Nanobody swaps against a leucyl aminopeptidase N-terminal domain protein

The target is a peptidase M17 leucyl aminopeptidase N-terminal domain-containing protein from unclassified Deltaproteobacteria: MDFRFVSPDLRQLDSVGSEVLACCLFEDERPVRGLAGLLDWRMAARLSRWMASEALTGKSGEVVLISGKPRIPFEKLLLFGLGPVSRFDETVYLEIMHRMIDTLTGLRVRMAVIERPGRHQDALDALRALDLILEVCEEHGGQDLWTLVEELPDQKRMTQHLAEERRRKRLR

The starting binder is a nanobody (VHH): QVQLQESGGGLVQAGGSLRLSCVASGRISSNNFMVWFRQAPGKERKFVAAIGRYTTIYAESVKGRFTISRDNAKNTVHLQMNSLKPEDTAVYYCHSTPSRSSDSYWGKGTQVTVSS

Predicted structure:
């Protein structure tokens, strides 16, 4: 399984060429922020209007599939509820990561653009978050390529960390 | 080989409810991802809802109105459809997409008609 990176920037996301984008939203974060906030801006506040009407809640366990096209150049947008910001921790992170990979696998998706849960809140250290991603992907299997949405400093840290992990596995 | 059979379709007034069932004949693991699709006349099949081991997924158009559930002992998946609208009128198909298999299984479909 391979990892690539893209910045949380609509122009860069437009050029990735993936059919599937998975991102997250909190139940109680208003306005909607992070990647979902960027997508909402391009979709003329569609996500915010749904959340105001409670059609989209952001509760933990909620998963919604929509088409991003034509405004967002992804055939499938998967929206994962994270629950309340105050309750977000490593246990919730793992629960959502398992839900993400189960969802992608069940939809026969092997390549996707992924926003890790809680990224924009910086709730987990980026390298710890990456280690948990590696654990979930190794345990589950069935994925070929994830393009992670990360800020440039975290892209650099994660790239170095992945290289170190590959060297450690070879020496064993 | 697995065969899927849908049932529970019918004619219902707007605002009404229906419960669809999909029974599998053959061995289906509880780890199988089961999907409901629907197809209106002259339209493409559209995703409705799905259930995996840990996850349920809903299309935006049905979120809050439809509930997917699974009875592994009976090899059955249900779709509870509440607050039905005329735009829900379609043939509903059950589909099996095992998480680690190239095999894909479809039912014959069940007609749902919602009158205004």
């Amino acid at each position: 399984m391979d990892f690539r990176f893209v910045s949380p920037d609509l122009r860069q996301l437009d050029s990735v060429g993936s059919e599937v984008l998975a991102c997250c939203l909190f139940e109680d974060e208003r306005p909607v922020r992070g990647l979902a906030g960027l997508l909402d801006w391009r979709m003329a506040a569609r996500l915010s209007r749904w959340m105001a009407s409670e059609a989209l809640t952001g509760k933990s366990g909620e998963v919604v599939l929509i088409s991003g096209k034509p405004r967002i150049p992804f055939e499938k947008l998967l929206l994962f509820g994270l629950g309340p910001v105050s309750r977000f921790d490593e246990t919730v992170y793992l629960e959502i990561m398992h839900r993400m990979i189960d969802t992608l696998t069940g939809l026969r998706v092997r390549m996707a653009v992924i926003e890790r849960p809680g990224r924009h809140q910086d709730a987990l250290d980026a390298l710890r978050a990456l280690d948990l991603i590696l654990e979930v992907c190794e345990e589950h299997g069935g994925q070929d390529l994830w393009t992670l949405v990360e800020e440039l400093p975290d892209q650099k840290r994660m790239t170095q960390h992945l290289a170190e992990e590959r060297r450690r596995k070879r020496l064993r | 080989q697995v065969q899927l059979q849908e049932s529970g379709g019918g004619l219902v007034q707007a605002g009404g409810s229906l419960r669809l069932s999909c029974v599998a004949s053959g061995r289906i693991s509880s780890n199988n991802f089961m999907v409901w699709f629907r197809q209106a006349p002259g339209k493409e099949r559209k995703f409705v809802a799905a259930i995996g081991r840990y996850t349920t997924i809903y299309a935006e158009s049905v979120k809050g109105r439809f509930t997917i559930s699974r009875d592994n002992a009976k090899n059955t998946v249900h779709l509870q459809m509440n607050s039905l609208k005329p735009e829900d009128t379609a043939v509903y198909y059950c589909h099996s997409t095992p998480s680690r298999s190239s095999d894909s299984y479809w039912g014959k479909g069940t007609q749902v008609t919602v009158s205004s």

The site includes a target strand running from V63 to I66, a helix carrying R99, D102, T103, G106 and L107, and R108 in the loop after it. The nanobody's CDR2 pairs with the strand and, along with CDR1, lies against the helix. CDR3 meets target R108, while the framework reaches target R46, W50 and E62. Numbering is sequential along each chain and follows no antibody scheme.

All structures and changes in binding here are predictions, with nothing measured. Each mutant is made from the best design so far, called the parent, and compared with it.

1. Q: Binder S99, in CDR3, only grazes target T105. What does S99L do? A: It is predicted to improve binding and is carried forward. Leucine rests against target T105, probably because its longer, nonpolar side chain covers surface that serine hardly reaches.

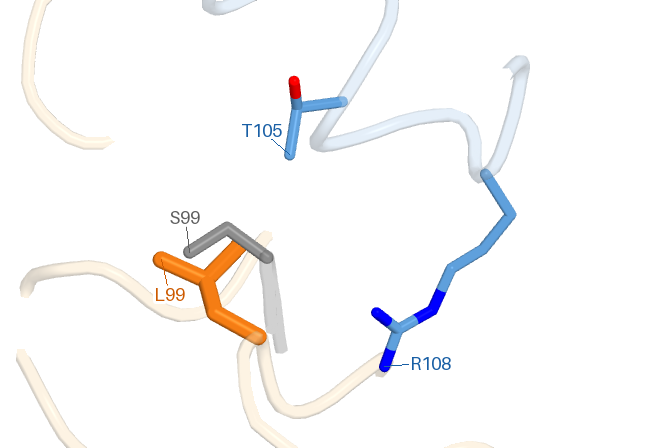
S99L with target T105 and R108, showing the old side chain in gray, the new one in orange and target residues in blue. Here and below, any dashes link polar atoms that lie close in one sampled model; some don't hold up in repeat predictions, and the text doesn't count them.

2. Q: Binder I57, in CDR2, sits against target V63, T103 and L107. How does I57V fare? A: It is predicted to bind far more tightly and becomes the parent. Valine keeps the contact with target V63, and binder T55 gains a hydrogen bond to target T103. Removing one carbon may let CDR2 settle better against the helix.

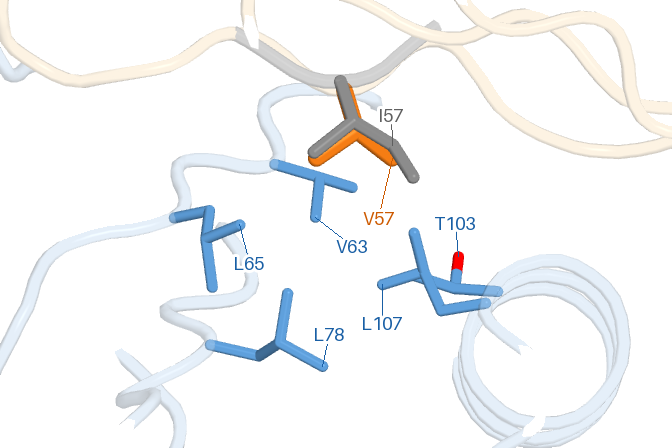
I57V with target V63, L65, L78, T103 and L107.

3. Q: Binder G52, in CDR2, has only a glancing contact with target D102. What follows from G52I? A: It is far inferior by the score, so glycine stays. The nanobody docks differently, with isoleucine against target W41 and A45. The parent's arrangement probably has no room for a bulky, branched side chain here.

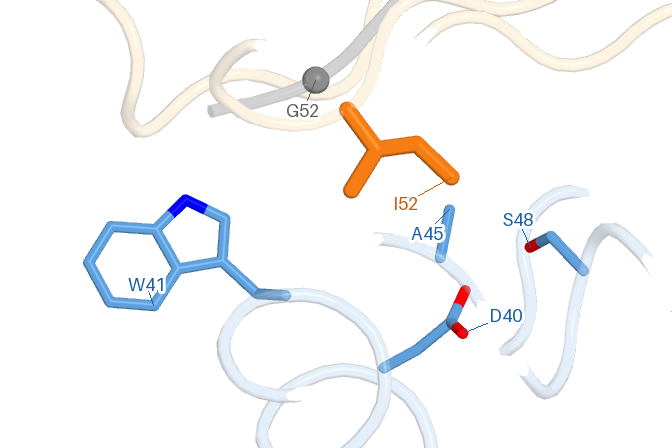
G52I with target D40, W41, A45 and S48, the old binder laid onto the new pose.

4. Q: Binder T55, in CDR2, touches target R99 and T103 and hydrogen-bonds to the latter. What is the effect of T55V? A: It is computed to be highly unfavorable and is dropped. Valine lies against target V63 and R99. Backbone hydrogen bonds from binder Y54 to target R99 and binder P98 to target R108 disappear, though binder S102 gains one to that same R108. Valine is shaped like threonine, which points to the missing hydroxyl as the likely cause.

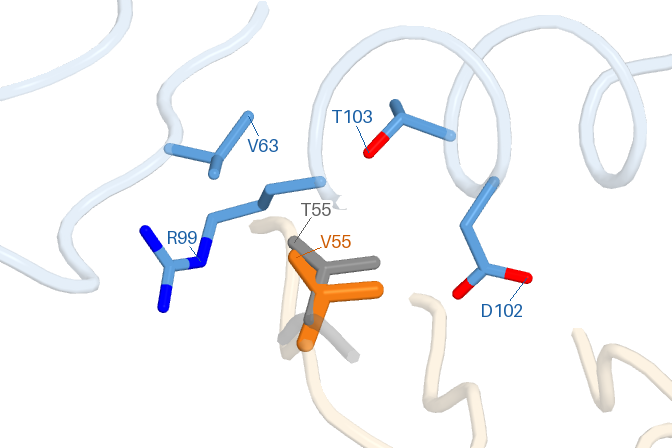
T55V with target V63, R99, D102 and T103.

5. Q: Binder S101, in CDR3, hydrogen-bonds through its backbone to target R108. What happens with S101E? A: It is predicted to impair binding, and the parent stands. The backbone bond remains, but glutamate forms no salt bridge with the arginine. Hydrogen bonds from binder T55 to target T103 and binder D103 to target R108 are lost, which may account for the cost.

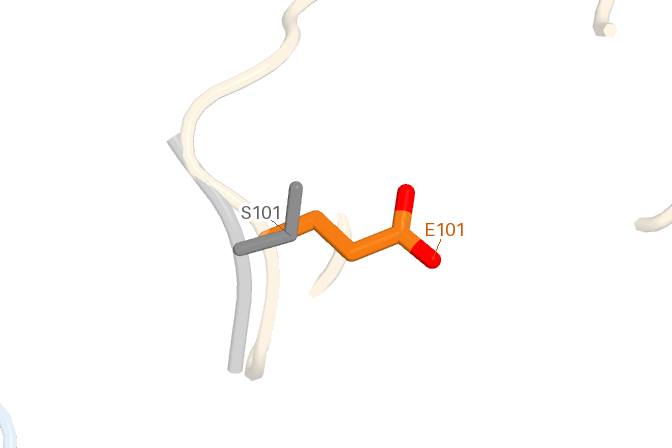
S101E, with no target residue close enough to be drawn.

6. Q: The backbone of binder Y54, in CDR2, hydrogen-bonds to target R99. How does Y54K compare? A: It is predicted to bind far more weakly and is discarded. The mutant cannot be placed reliably on the target, so its contacts are unknown. The aromatic ring may support this loop in a way that flexible, charged lysine cannot.

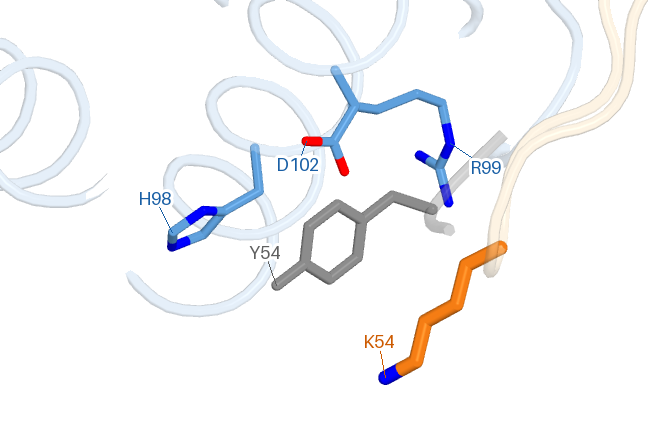
Y54K with target H98, R99 and D102.

7. Q: Binder P98, in CDR3, makes a backbone hydrogen bond to target R108. What comes of P98V? A: The swap is computed to be favorable and joins the parent. Valine keeps that bond, while binder T55 now touches target D102 and bonds to it through the backbone. Releasing proline's constraint may let the loops seat better, though the local contacts show no clear cause.

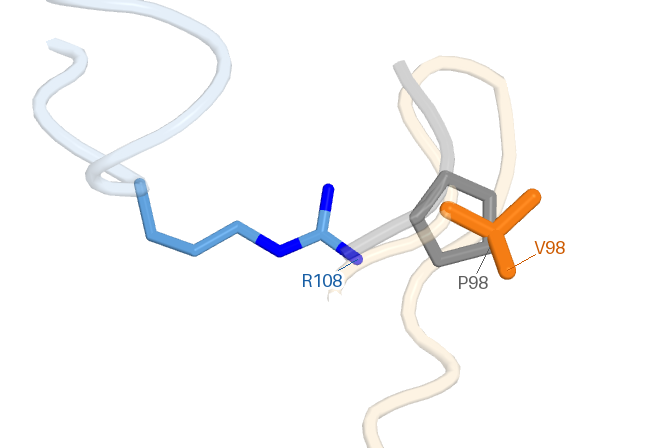
P98V with target R108.

8. Q: Binder R53, in CDR2, and binder D103, in CDR3, make backbone hydrogen bonds to target D102 and R108, respectively. What does R53T/D103N do? A: The pair is predicted to impair binding severely, and neither swap is kept. No dependable model of the complex emerges. Each swap removes a charge, but this mutant alone cannot show which is responsible.

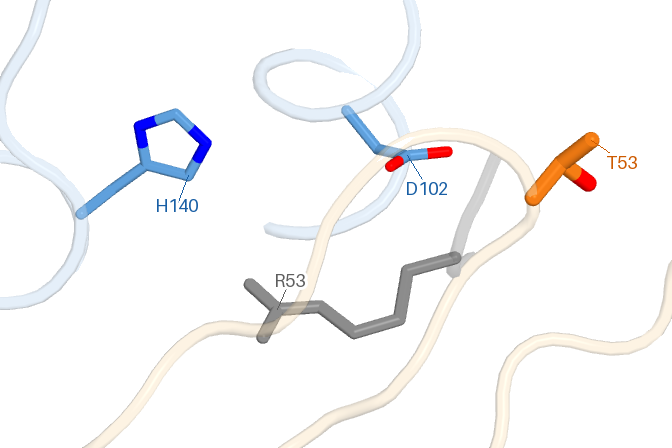
R53T with target D102 and H140.

9. Q: Binder F33, in CDR1, lies on target T103, G106 and L107. How does F33R turn out? A: It is far inferior by the score, so phenylalanine stays. The nanobody's position on the target becomes uncertain. Target G106 has no side chain and L107 is nonpolar, making a patch that likely suits a flat ring better than a charge.

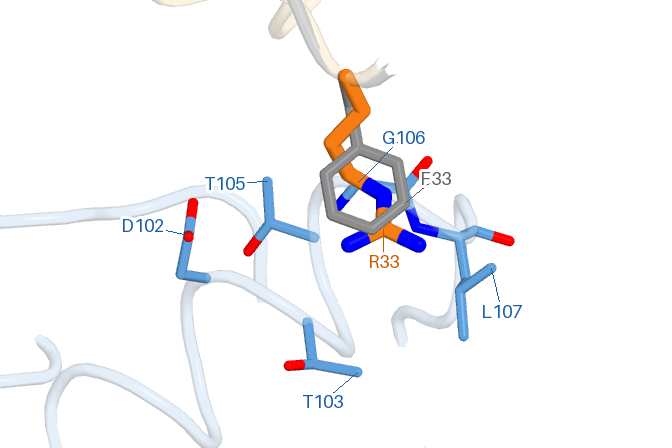
F33R with target D102, T103, T105, G106 and L107, the mutant laid onto the parent's pose.

10. Q: In the current parent, binder Y54 touches target H98, D102 and H140, with backbone hydrogen bonds to target R99 and D102. What about Y54F? A: It is predicted to bind more weakly and is not kept. The nanobody adopts another orientation, with phenylalanine against target W50, A55 and V64. Only a hydroxyl is removed, so that group may help suit the ring to its polar surroundings in the parent.

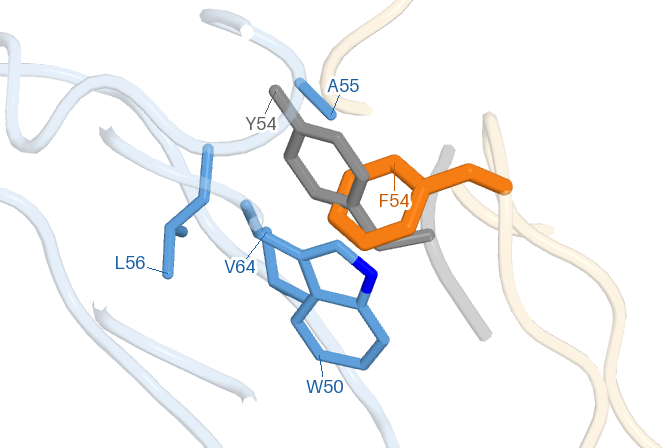
Y54F with target W50, A55, L56 and V64, the old binder laid onto the new pose.

11. Q: Binder D103 bonds through its backbone to target R108. What does D103N do on its own? A: It is computed to be strongly unfavorable, and aspartate stays. Asparagine keeps the bond, binder S102 gains one to target R108, and binder R100 meets target H140. However, binder V98 loses its bond to target R108, and binder T55 loses its hold on target D102. The negative charge may help position CDR3 near the target arginine. This swap could suffice to explain mutant 8, leaving the effect of R53T unknown.

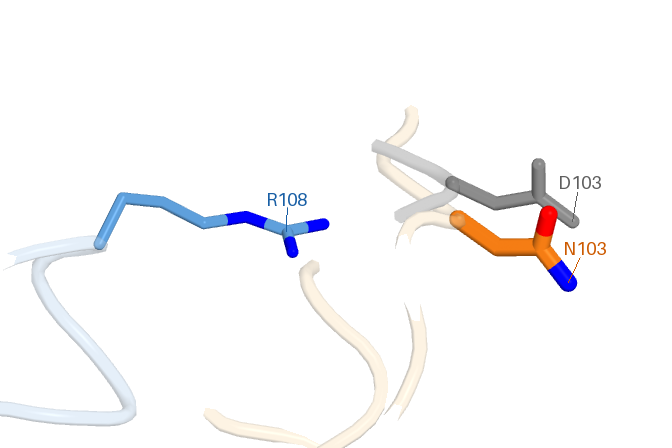
D103N with target R108.

12. Q: Binder R53 meets target D102 through a backbone hydrogen bond. Where does R53K stand? A: It is about level by the score, and the parent keeps arginine. Lysine preserves both the bond and the positive charge, suggesting that arginine's particular shape matters little here.

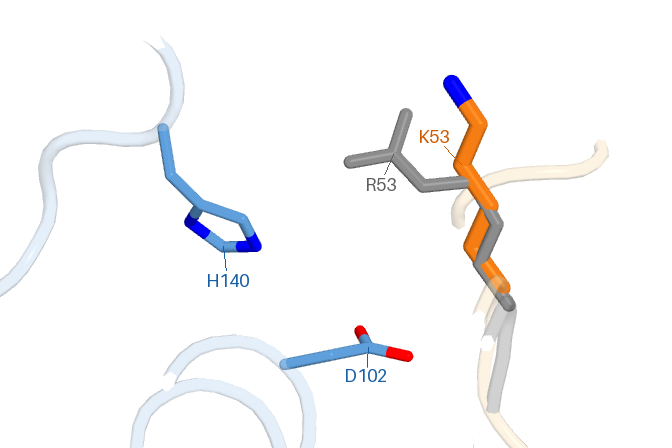
R53K with target D102 and H140.

13. Q: Binder Y54 contacts target H98, R99, D102 and H140, and the backbone of binder V98 bonds to target R108. What results from Y54R/V98H? A: The mutant is predicted to bind much more weakly and is set aside. The nanobody shifts, the new arginine keeps only the backbone bond to target R99, and the new histidine finds no lasting contact. Binder R53 and T55 also let go of target D102. That looser grip on the helix is a plausible cause, but the two swaps' shares cannot be separated.

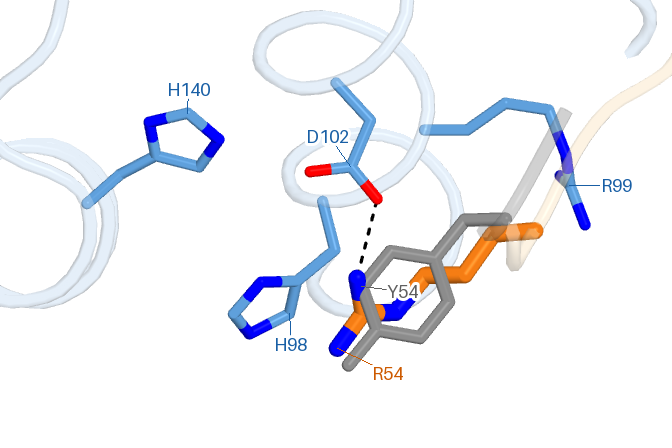
Y54R with target H98, R99, D102 and H140.

14. Q: Binder F33 covers target T103, G106 and L107. What is the effect of F33D? A: It is predicted to impair binding greatly and is rejected. As with arginine, no trustworthy placement is found. Both charges fare poorly, which suggests that this patch needs nonpolar cover.

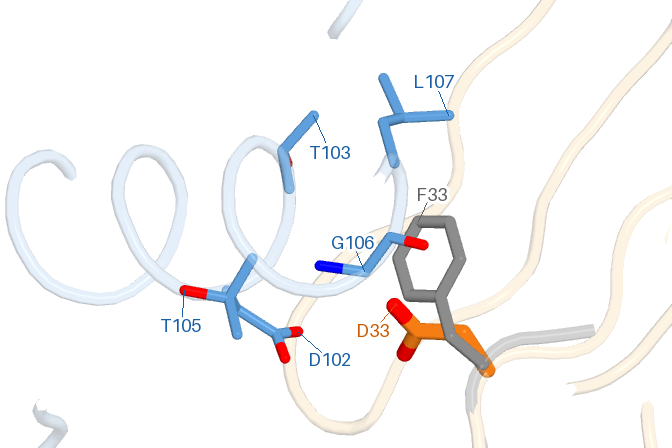
F33D with target D102, T103, T105, G106 and L107, the mutant laid onto the parent's pose.

15. Q: Binder Y58, in CDR2, pairs backbone to backbone with target V63 and L65. How does Y58D fare? A: It is far inferior by the score, so tyrosine stays. The pairing survives and binder R100 reaches target H140, but binder Y54 loses its backbone bonds to target R99 and D102, and binder T55 loses its own to the latter. Aspartate is generally a poor strand former and may unsettle the rest of CDR2.

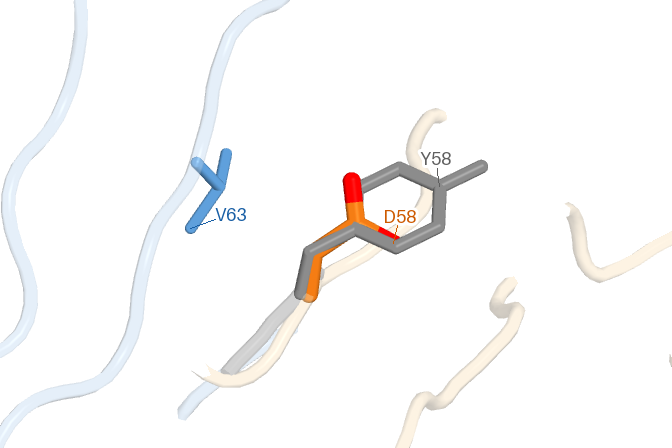
Y58D with target V63.

16. Q: Binder I28, in CDR1, has no persistent target contact, and binder S102, in CDR3, just brushes target R108. What happens with I28L/S102T? A: The mutant is predicted to bind more tightly, and both swaps are kept. Leucine likewise makes no lasting contact, threonine still only skims target R108, and binder L99 no longer rests on target T105. The contacts do not explain the gain, and neither swap can be credited alone.

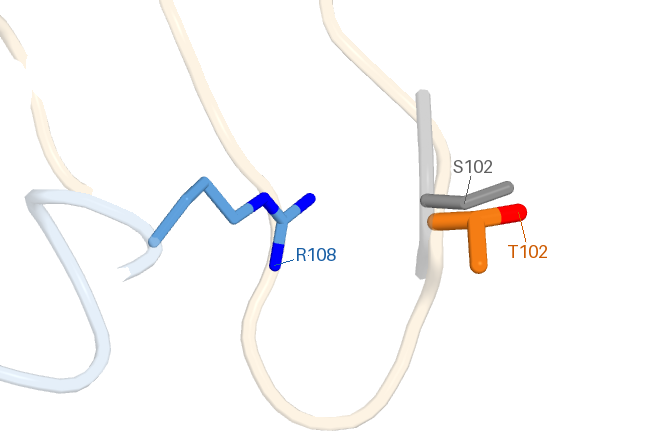
S102T with target R108.

The best design overall is I28L/I57V/P98V/S99L/S102T, which has a confidently modelled interface and is predicted to bind far more tightly than the starting nanobody.

Its sequence is: QVQLQESGGGLVQAGGSLRLSCVASGRLSSNNFMVWFRQAPGKERKFVAAIGRYTTVYAESVKGRFTISRDNAKNTVHLQMNSLKPEDTAVYYCHSTVLRSTDSYWGKGTQVTVSS

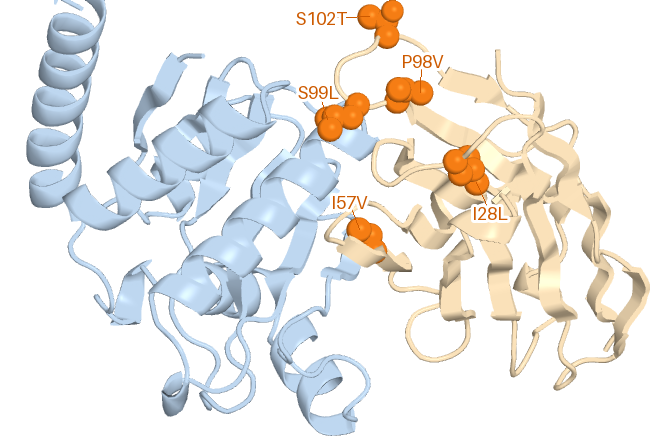
The whole final complex, with the target in pale blue, the binder in pale orange and the side chains that differ from the start as orange spheres.

What does this target want from a binder? The predictions favor a CDR2 that holds both the target's strand and its helix. Binder Y58 pairs with the strand, valine is preferred to isoleucine at position 57, and T55 offers a hydroxyl to target T103. The backbone of binder residues 53 to 55 bonds to target D102, with arginine or lysine serving at 53, tyrosine preferred at 54 and glycine just before them at 52.

Beside CDR2, the predictions favor a nonpolar ring at binder position 33, over target G106 and L107. In CDR3, whose backbone engages target R108, they favor valine at 98, leucine at 99, serine at 101 and aspartate at 103, while I28L/S102T is supported only as a pair. In the framework, binder F47 covers target L65 and L107, and binder E60 and K63 form salt bridges with target R46 and E62, respectively, although no mutant tests these positions.

The binder changes that the predictions disfavor are a charge at 33, bulk at 52, lysine at 54, loss of the hydroxyl at 54 or 55, aspartate at 58, glutamate at 101 and asparagine at 103. Even where a residue meets the target through its backbone, its side chain can matter greatly to predicted binding.